# Shaping a nanobody interface on a DUF1801 domain-containing protein

How can a binder hold a surface that is partly greasy and partly charged? This site on a DUF1801 domain-containing protein mixes tyrosines, a methionine and a valine with lysine and arginine, spread over strands, loops and the edge of a helix. A binder must cover the nonpolar patches while giving partners to any polar groups it buries.

Target sequence: MTAEVDAYLAKLPENARATLEILRKTIRAVAPDATETISYGVPGFKLKRPLVSYGAARNHCALYVMSPAVMEALADELRGYDTSKGTVRFPIDQPLPAELVKKLVQRRIAETEAAT

Starting nanobody: QVQLVESGGGLVQAGDSLRLSCAASGRTSSIYGAAWFRQAPGKEREFVAAISLSDGDTYYADSVRGRFTISKDNAKNTVNLRMNSLKSEDTAIYYCAASTSKMLFGYELEGQYKYWGQGTQVTVSS

A model of the two together, with the target as the first chain:
């Protein structure tokens, strides 16, 4: 789990690794009881259910929120980012703002707890 | 099980067009997405294009946007990649991939896809 996430991040170019470590730290602060996982070949966080995943692609980093509803709820704050259903993508050297990450993760926590 | 077989690869000159096809067989009713990846000599495999089979949405790597078109043919159970304006840097083995997930959250991620073809060689000479 955490060791596998560490191994994934260690293989990345330094700029992508630094950016994703910031993201990882922010998610952990919002969801301190979540455990780390590997899903779709990328790291993620899980409570009783999967919360989010994140990773680096060739030309960007991504936060996989896995919820179109959460993305829609925060559409105004996501304006200007490259988004698809359930995912926000951002430049390798430009971390997502911590407040945006917190809002996305908090809404995902609420959504997954409501689904029981 | 699902088996994927690519066809249509070959040797072409820069500026030419080529059409790749990916035929799926087996329990294909569980497939909700398809993609093409490619691997050039000495490089890691990279995302090219993807299509959601449930809603028809398409996604492209920046390097191929505007030149390549991914499409589906439900009658033939194939996914096609039309490649126009080919460049020498498009030379690679092209792989078809299929996803059992109803949503392509990470269409660019190899881990999104459960089934993979053997690949077809595309070579673009200058």
């Amino acid at each position: 789990m955490t060791a596998e996430v560490d191994a994934y991040l260690a293989k990345l170019p330094e700029n992508a690794r630094a950016t994703l470590e910031i993201l990882r730290k922010t998610i952990r602060a919002v969801a301190p009881d979540a455990t780390e996982t590997i899903s779709y070949g990328v790291p993620g966080f899980k409570l009783k259910r999967p919360l989010v995943s994140y990773g680096a692609a060739r030309n960007h980093c991504a936060l996989y929120v896995m919820s179109p509803a959460v993305m829609e709820a925060l559409a105004d704050e996501l304006r200007g980012y490259d988004t698809s259903k359930g995912t926000v993508r951002f430049p390798i050297d430009q971390p997502l703002p911590a407040e945006l990450v917190k809002k996305l993760v908090q809404r995902r926590i609420a959504e997954t707890e409501a689904a029981t | 099980q699902v088996q994927l077989v690519e066809s249509g690869g070959g040797l072409v000159q820069a500026g030419d067009s080529l059409r790749l096809s990916c035929a799926a067989s087996g329990r294909t009713s569980s497939i909700y997405g398809a993609a093409w990846f490619r691997q050039a000599p000495g490089k890691e495999r990279e995302f090219v294009a993807a299509i959601s089979l449930s809603d028809g949405d398409t996604y492209y790597a920046d390097s191929v946007r505007g030149r390549f078109t991914i499409s589906k043919d439900n009658a033939k159970n194939t996914v096609n990649l039309r490649m126009n304006s080919l460049k020498s840097e498009d030379t690679a083995i092209y792989y078809c991939a299929a996803s059992t997930s109803k949503m392509l959250f990470g269409y660019e991620l190899e881990g999104q896809y459960k089934y993979w073809g053997q690949g077809t060689q595309v070579t673009v000479s200058s």

All structures here are models, so every effect on binding is a prediction rather than a measurement. Numbering runs sequentially along each chain, without an antibody numbering scheme.

At the start, the nanobody's CDR3 loop supplies the nonpolar contacts through M103, F105, Y107 and L109, and its E108 pairs with target R89. In CDR2, D55 and D57 form salt bridges with target K85, while framework E46 pairs with target R58. All mutations are in the nanobody. Each design is built on and compared with the working design, the best so far.

## 1. D55Y+G106I+G111I

What happens when a CDR2 acid becomes aromatic and two CDR3 glycines become isoleucines?

Result: A large predicted loss. D55 forms a salt bridge with target K85, which tyrosine cannot replace. G106 only grazes target Y64 and R89, and G111 grazes target Y40. Branched side chains could restrict the loop, but the variant has no reliable placement, so the cause is unclear.

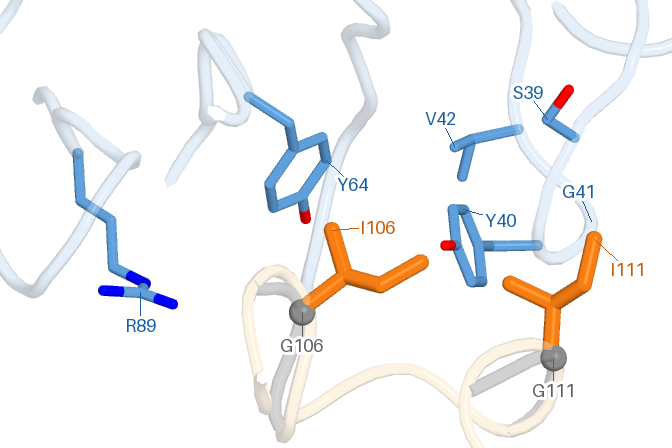
G106I and G111I are overlaid on the earlier pose near target Y40, Y64 and R89, with old side chains gray, new ones orange and target residues blue. In every panel, a dashed line is a polar contact in that particular model; the text goes by what most predictions agree on, which may be fewer bonds.

## 2. Y59V+E108Y+Q112M

How does the complex respond to three more hydrophobic side chains?

Result: This design ranks far worse. Y59 and Q112 only brush target S84 and Y40, respectively, whereas E108 hydrogen-bonds to target Y64 and pairs with target R89. Removing that charge is a plausible cost, though the new binding mode is too uncertain to confirm it.

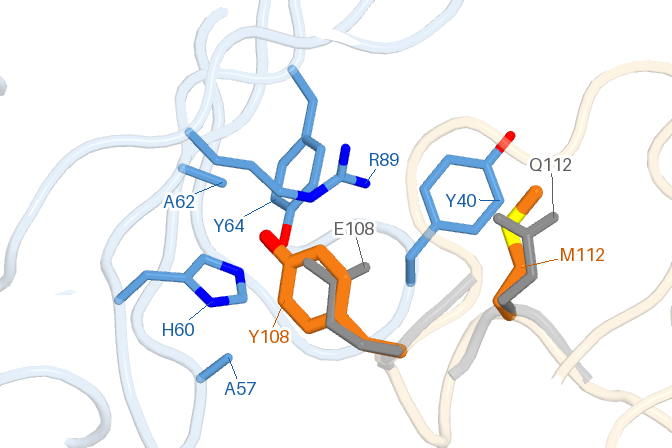
E108Y and Q112M are overlaid on the earlier pose beside target Y40, Y64 and R89.

## 3. D55S+F105L+Y107L

Can leucines stand in for two CDR3 rings, with serine in CDR2?

Result: The mutations are predicted to destabilize the complex greatly. F105 rests against target Y64 and M66, and Y107 against target R89. Leucine stays hydrophobic but lacks a flat face, while serine gives up the charge facing target K85. No dependable pose emerges to separate these effects.

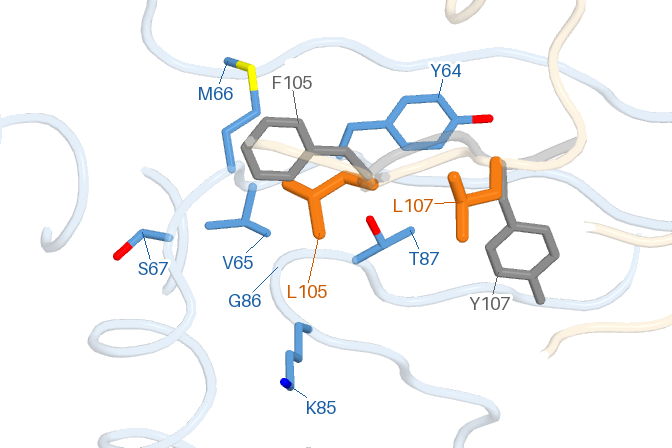
F105L and Y107L are overlaid on the earlier pose near target Y64, M66 and K85.

## 4. F105D+Y107M+L109I

What follows when aspartate, methionine and isoleucine enter the middle of CDR3?

Result: The predicted loss is large, and the pose is uncertain. Aspartate puts a charge where F105 meets target Y64 and M66, which may be costly to bury. Methionine removes the ring beside target R89, and isoleucine reshapes the side chain touching target V42 and Y64.

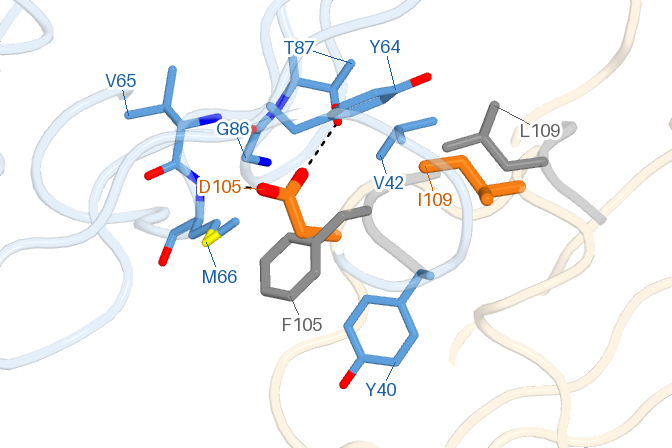
F105D and L109I are shown with target V42, Y64 and M66.

## 5. M103V+F105P+G111N

How does CDR3 fare with valine, proline and asparagine?

Result: It ranks far worse. Valine has less reach than M103, which touches target P68 and K85. The F105 backbone hydrogen-bonds to target T87 and R89, and proline both removes the ring and constrains that backbone. With no trustworthy pose, their contributions and that of N111 stay unresolved.

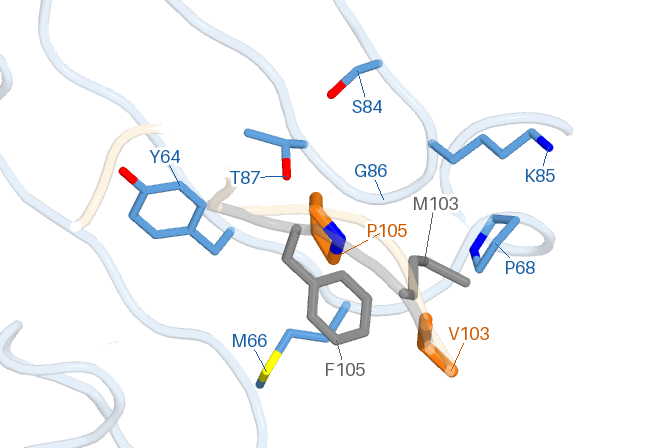
F105P and M103V are overlaid on the earlier pose near target M66, P68 and K85.

## 6. D55Q+G106I+E108Q

What if two acids become amides while G106 becomes isoleucine?

Result: A large loss is predicted. Glutamine can hydrogen-bond, but it cannot reproduce the salt bridges from D55 to target K85 and from E108 to target R89. Charge may therefore matter, although I106 is also present and the model cannot place the variant securely.

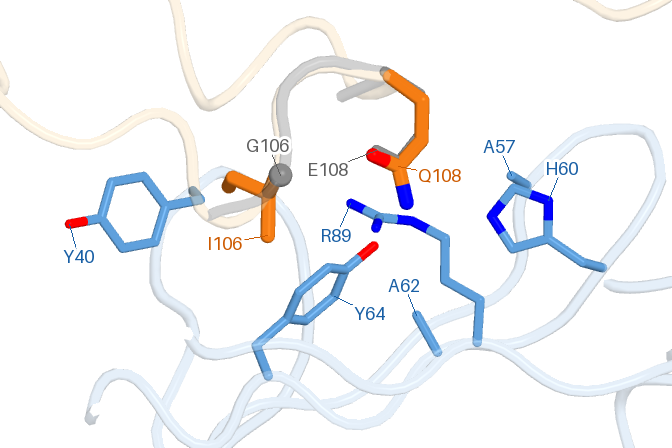
E108Q and G106I are overlaid on the earlier pose beside target H60, Y64 and R89.

## 7. M103A+G106L+L109Y

What comes of trimming one CDR3 side chain and enlarging two others?

Result: This combination is predicted to destabilize the complex severely. Alanine removes most of the side chain that meets target P68 and K85. Leucine and tyrosine both add bulk near target Y64 and might compete for space, but the pose is too doubtful to tell.

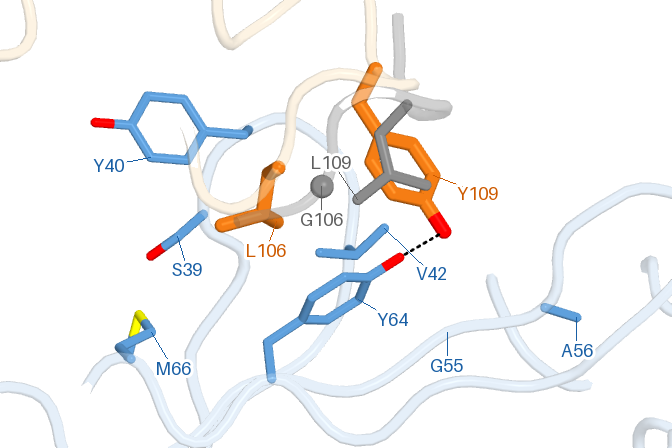
L109Y and G106L are shown with target Y40, V42 and Y64.

## 8. D55S+F105P+L109F

Can the loop trade a phenylalanine at 105 for one at 109, alongside serine in CDR2?

Result: The design ranks far worse, without a settled pose. L109 contacts target V42, while F105 contacts target M66, so a new ring at 109 probably cannot replace the old one. Serine also removes an acid facing target K85.

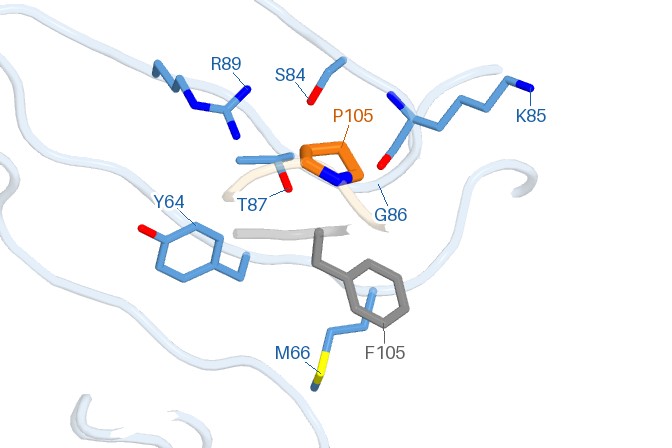
F105P is overlaid on the earlier pose near target Y64, M66 and T87.

## 9. M103Y+E108D+L109N

How do a new ring, a shorter acid and a small amide behave together?

Result: They bring a large predicted loss. Aspartate keeps the charge of E108 but may fall short of target Y64 and R89. Tyrosine replaces a flexible chain beside target P68, and asparagine brings polarity next to target V42. The uncertain pose leaves no single mutation to blame.

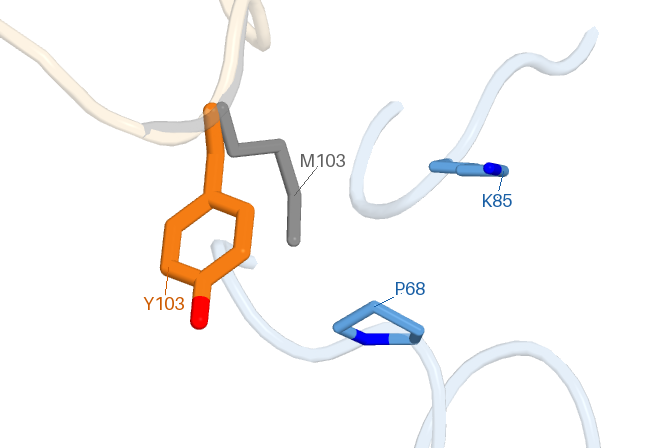
M103Y is overlaid on the earlier pose beside target P68 and K85.

## 10. D55W+F105E+E108P

What happens when two acids are replaced and another appears at 105?

Result: The variant ranks far worse and has no reliable placement. The acids that pair with target K85 and R89 from positions 55 and 108 are gone, and the new one replaces a ring lying against target Y64 and M66. Where a charge sits presumably matters.

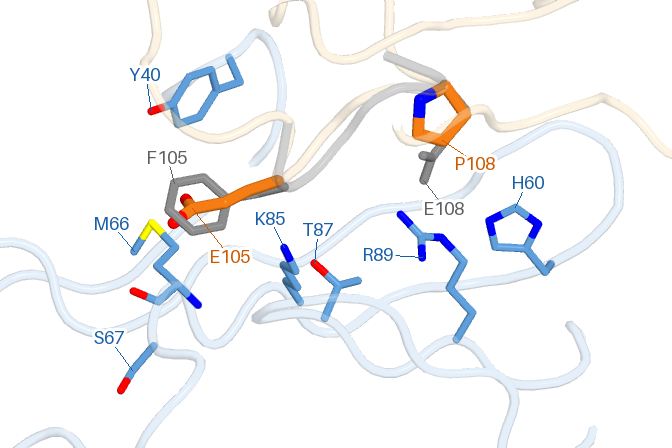
F105E and E108P are overlaid on the earlier pose near target H60, M66 and R89.

## 11. D55E+F105Y+G111N

What do a longer acid, an added hydroxyl and an asparagine do?

Result: This design ranks worse. E55 keeps the salt bridge to target K85, and N111 settles against target Y40 and G41. Y105 retains its backbone bonds, hydrogen-bonds to the backbone of target M66 and touches target M66, K85 and G86. However, it leaves target Y64, and M103 leaves target P68. These losses may outweigh the additions.

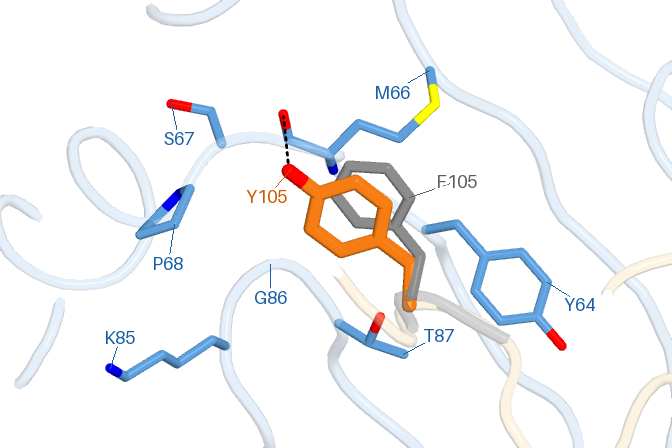
F105Y is shown with target Y64, M66, K85 and G86.

## 12. L53W+M103Y+F105P

How do two new aromatics combine with proline at 105?

Result: The predicted loss is large. Position 53 makes no lasting target contact before or after. Y103 still touches target P68 but not K85, and D57 loses its salt bridge to that lysine. P105 keeps the backbone bonds to target T87 and R89 while losing contact with target Y64 and M66, suggesting that backbone bonding alone is insufficient.

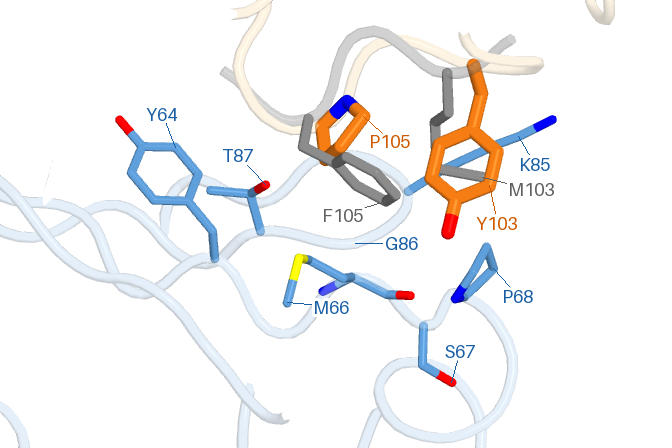
F105P and M103Y are shown with target Y64, M66, P68 and K85.

## 13. F105Y+G111I+Q112I

How does tyrosine at 105 fare with two isoleucines farther along CDR3?

Result: The set is predicted to destabilize the complex markedly. G111 and Q112 only skim target Y40. Since Y105 has a defined pose in design 11 and none here, the adjacent branched residues may disturb the loop.

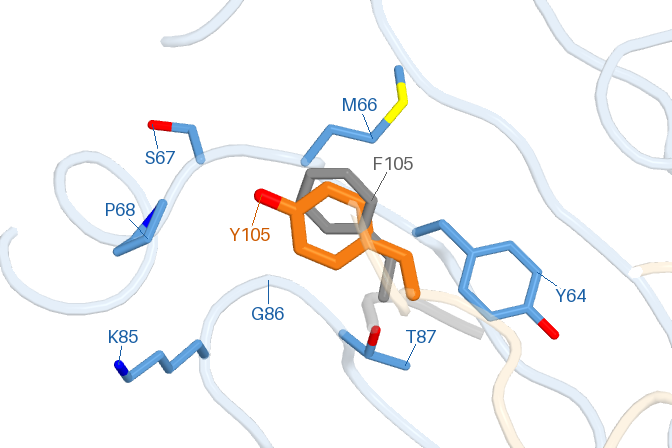
F105Y is shown with target Y64, M66 and P68.

## 14. F105Y+Y107N+G111A

What if that tyrosine comes with asparagine at 107 and alanine at 111?

Result: It ranks far worse, and its placement is unreliable. Asparagine cannot offer the broad face that Y107 presents to target R89. Alanine also removes glycine's backbone freedom, so either change could add to any cost of Y105.

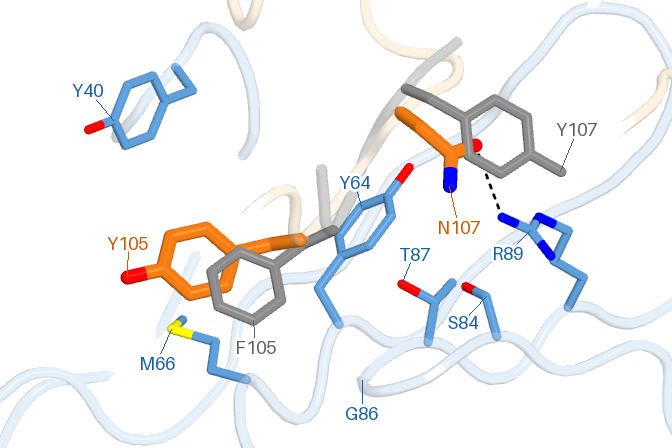
F105Y and Y107N are shown with target Y64, M66 and R89.

## 15. F105E+Y107D+E108D

How does a cluster of CDR3 acids suit a site bearing lysine and arginine?

Result: A large predicted loss follows. The rings against target Y64, M66 and R89 disappear, and the acid at 108 shortens. Neighboring carboxylates may also repel each other, though no credible pose is available to check.

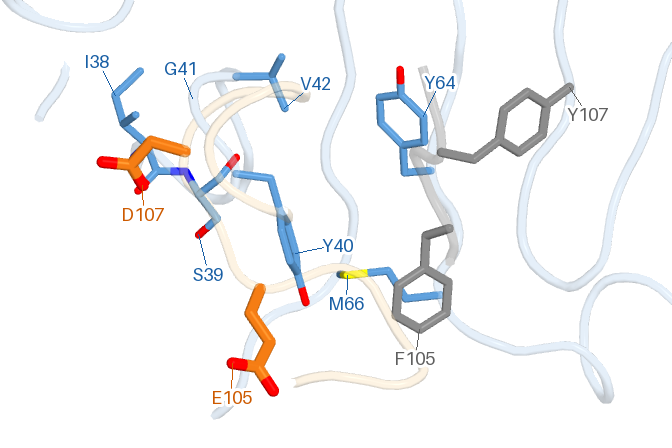
F105E and Y107D are overlaid on the earlier pose near target Y40, Y64 and M66.

## 16. S101T+G106H+L109V

What do threonine, histidine and valine do in CDR3?

Result: A predicted gain, and this becomes the working design. Where glycine made only glancing contact, H106 nestles against target Y40, Y64 and M66 and hydrogen-bonds to target S53. V109 keeps target V42 but releases Y64, and T101, like serine, only grazes target Y40.

Nearby, F105 gains contact with target P68 and G86 but loses its backbone bond to target R89. Y107 now hydrogen-bonds to that arginine, and M103 leaves target P68. A flat, polar ring may suit position 106 better than isoleucine or leucine, perhaps helped by the smaller residue at 109, but no design isolates it.

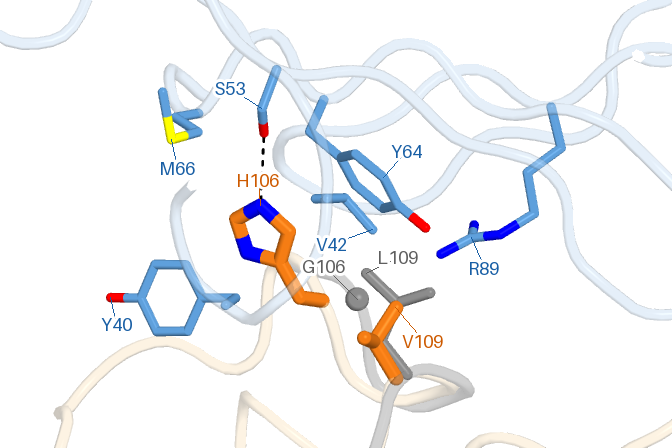
G106H and L109V are shown with target Y40, V42, S53, Y64 and M66.

## 17. T101D+Y107F+V109N

What happens when 101 and 109 become more polar and 107 loses its hydroxyl?

Result: The mutations are predicted to stabilize the complex, and all three carry forward. D101 hydrogen-bonds to target Y40 and lies against it, and Q112 now contacts that ring too. F107 stays against target R89 without the hydrogen bond. N109 exchanges contact with target V42 for a hydrogen bond to target Y64.

Polar partners for the target's tyrosines plausibly explain the gain. N109 also appears in the much poorer design 9, so its value may depend on its neighbors.

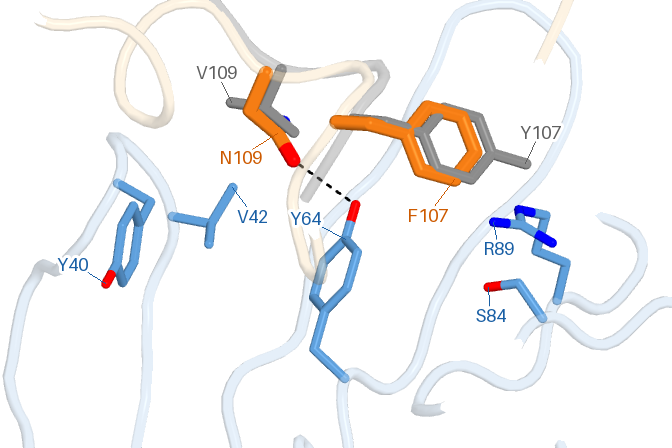
V109N and Y107F are shown with target V42, Y64 and R89.

## 18. D55G+Y59W+F105I

How does the working design respond to glycine and tryptophan in CDR2, with isoleucine at 105?

Result: The variant ranks worse and is not kept. G55 loses the salt bridge to target K85, while W59, like tyrosine, only brushes target S84. I105 keeps target M66 and the backbone bond to target T87, but trades target P68 and G86 for Y64. M103 regains target P68, and D101 lies less closely against target Y40. The missing charge and ring are both plausible costs.

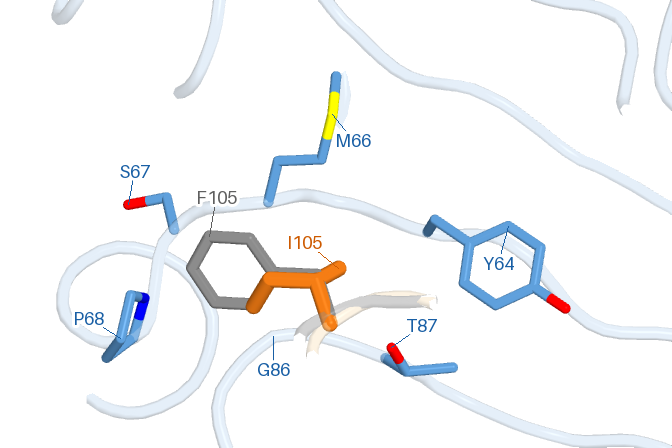
F105I is shown with target Y64, M66, P68 and G86.

## What this target wants from a binder

Design 17 is the best overall. It carries S101D+G106H+Y107F+L109N, ranks far better than the start and has a confidently modeled interface.

Final nanobody: QVQLVESGGGLVQAGDSLRLSCAASGRTSSIYGAAWFRQAPGKEREFVAAISLSDGDTYYADSVRGRFTISKDNAKNTVNLRMNSLKSEDTAIYYCAASTDKMLFHFENEGQYKYWGQGTQVTVSS

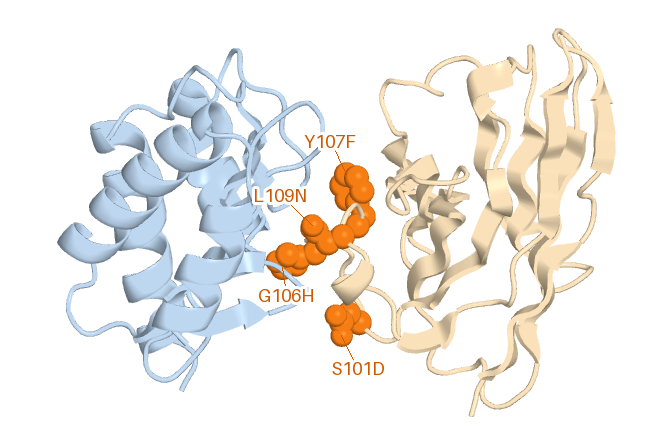
The whole final complex shows the target in pale blue, the nanobody in pale orange and side chains that differ from the start as orange spheres.

The predictions favor a row of rings in CDR3. F105 covers target M66, P68 and G86 while its backbone bonds to target T87. H106 fits against target Y40, Y64 and M66 and bonds to target S53, and F107 lies against target R89.

Around these rings, they favor well-placed polar groups. Nanobody D101 and Q112 engage target Y40, N109 bonds to target Y64, and E108 ends up hydrogen-bonded to target H60 and Y64. In CDR2, D55 and D57 supply negative charge for target K85.

The predictions discourage replacing D55, F105, E108 or G111, using a nonaromatic residue at 107, or putting a branched hydrocarbon side chain at 106. Because mutations always come in groups, these preferences describe combinations, and each single-position rule remains an inference.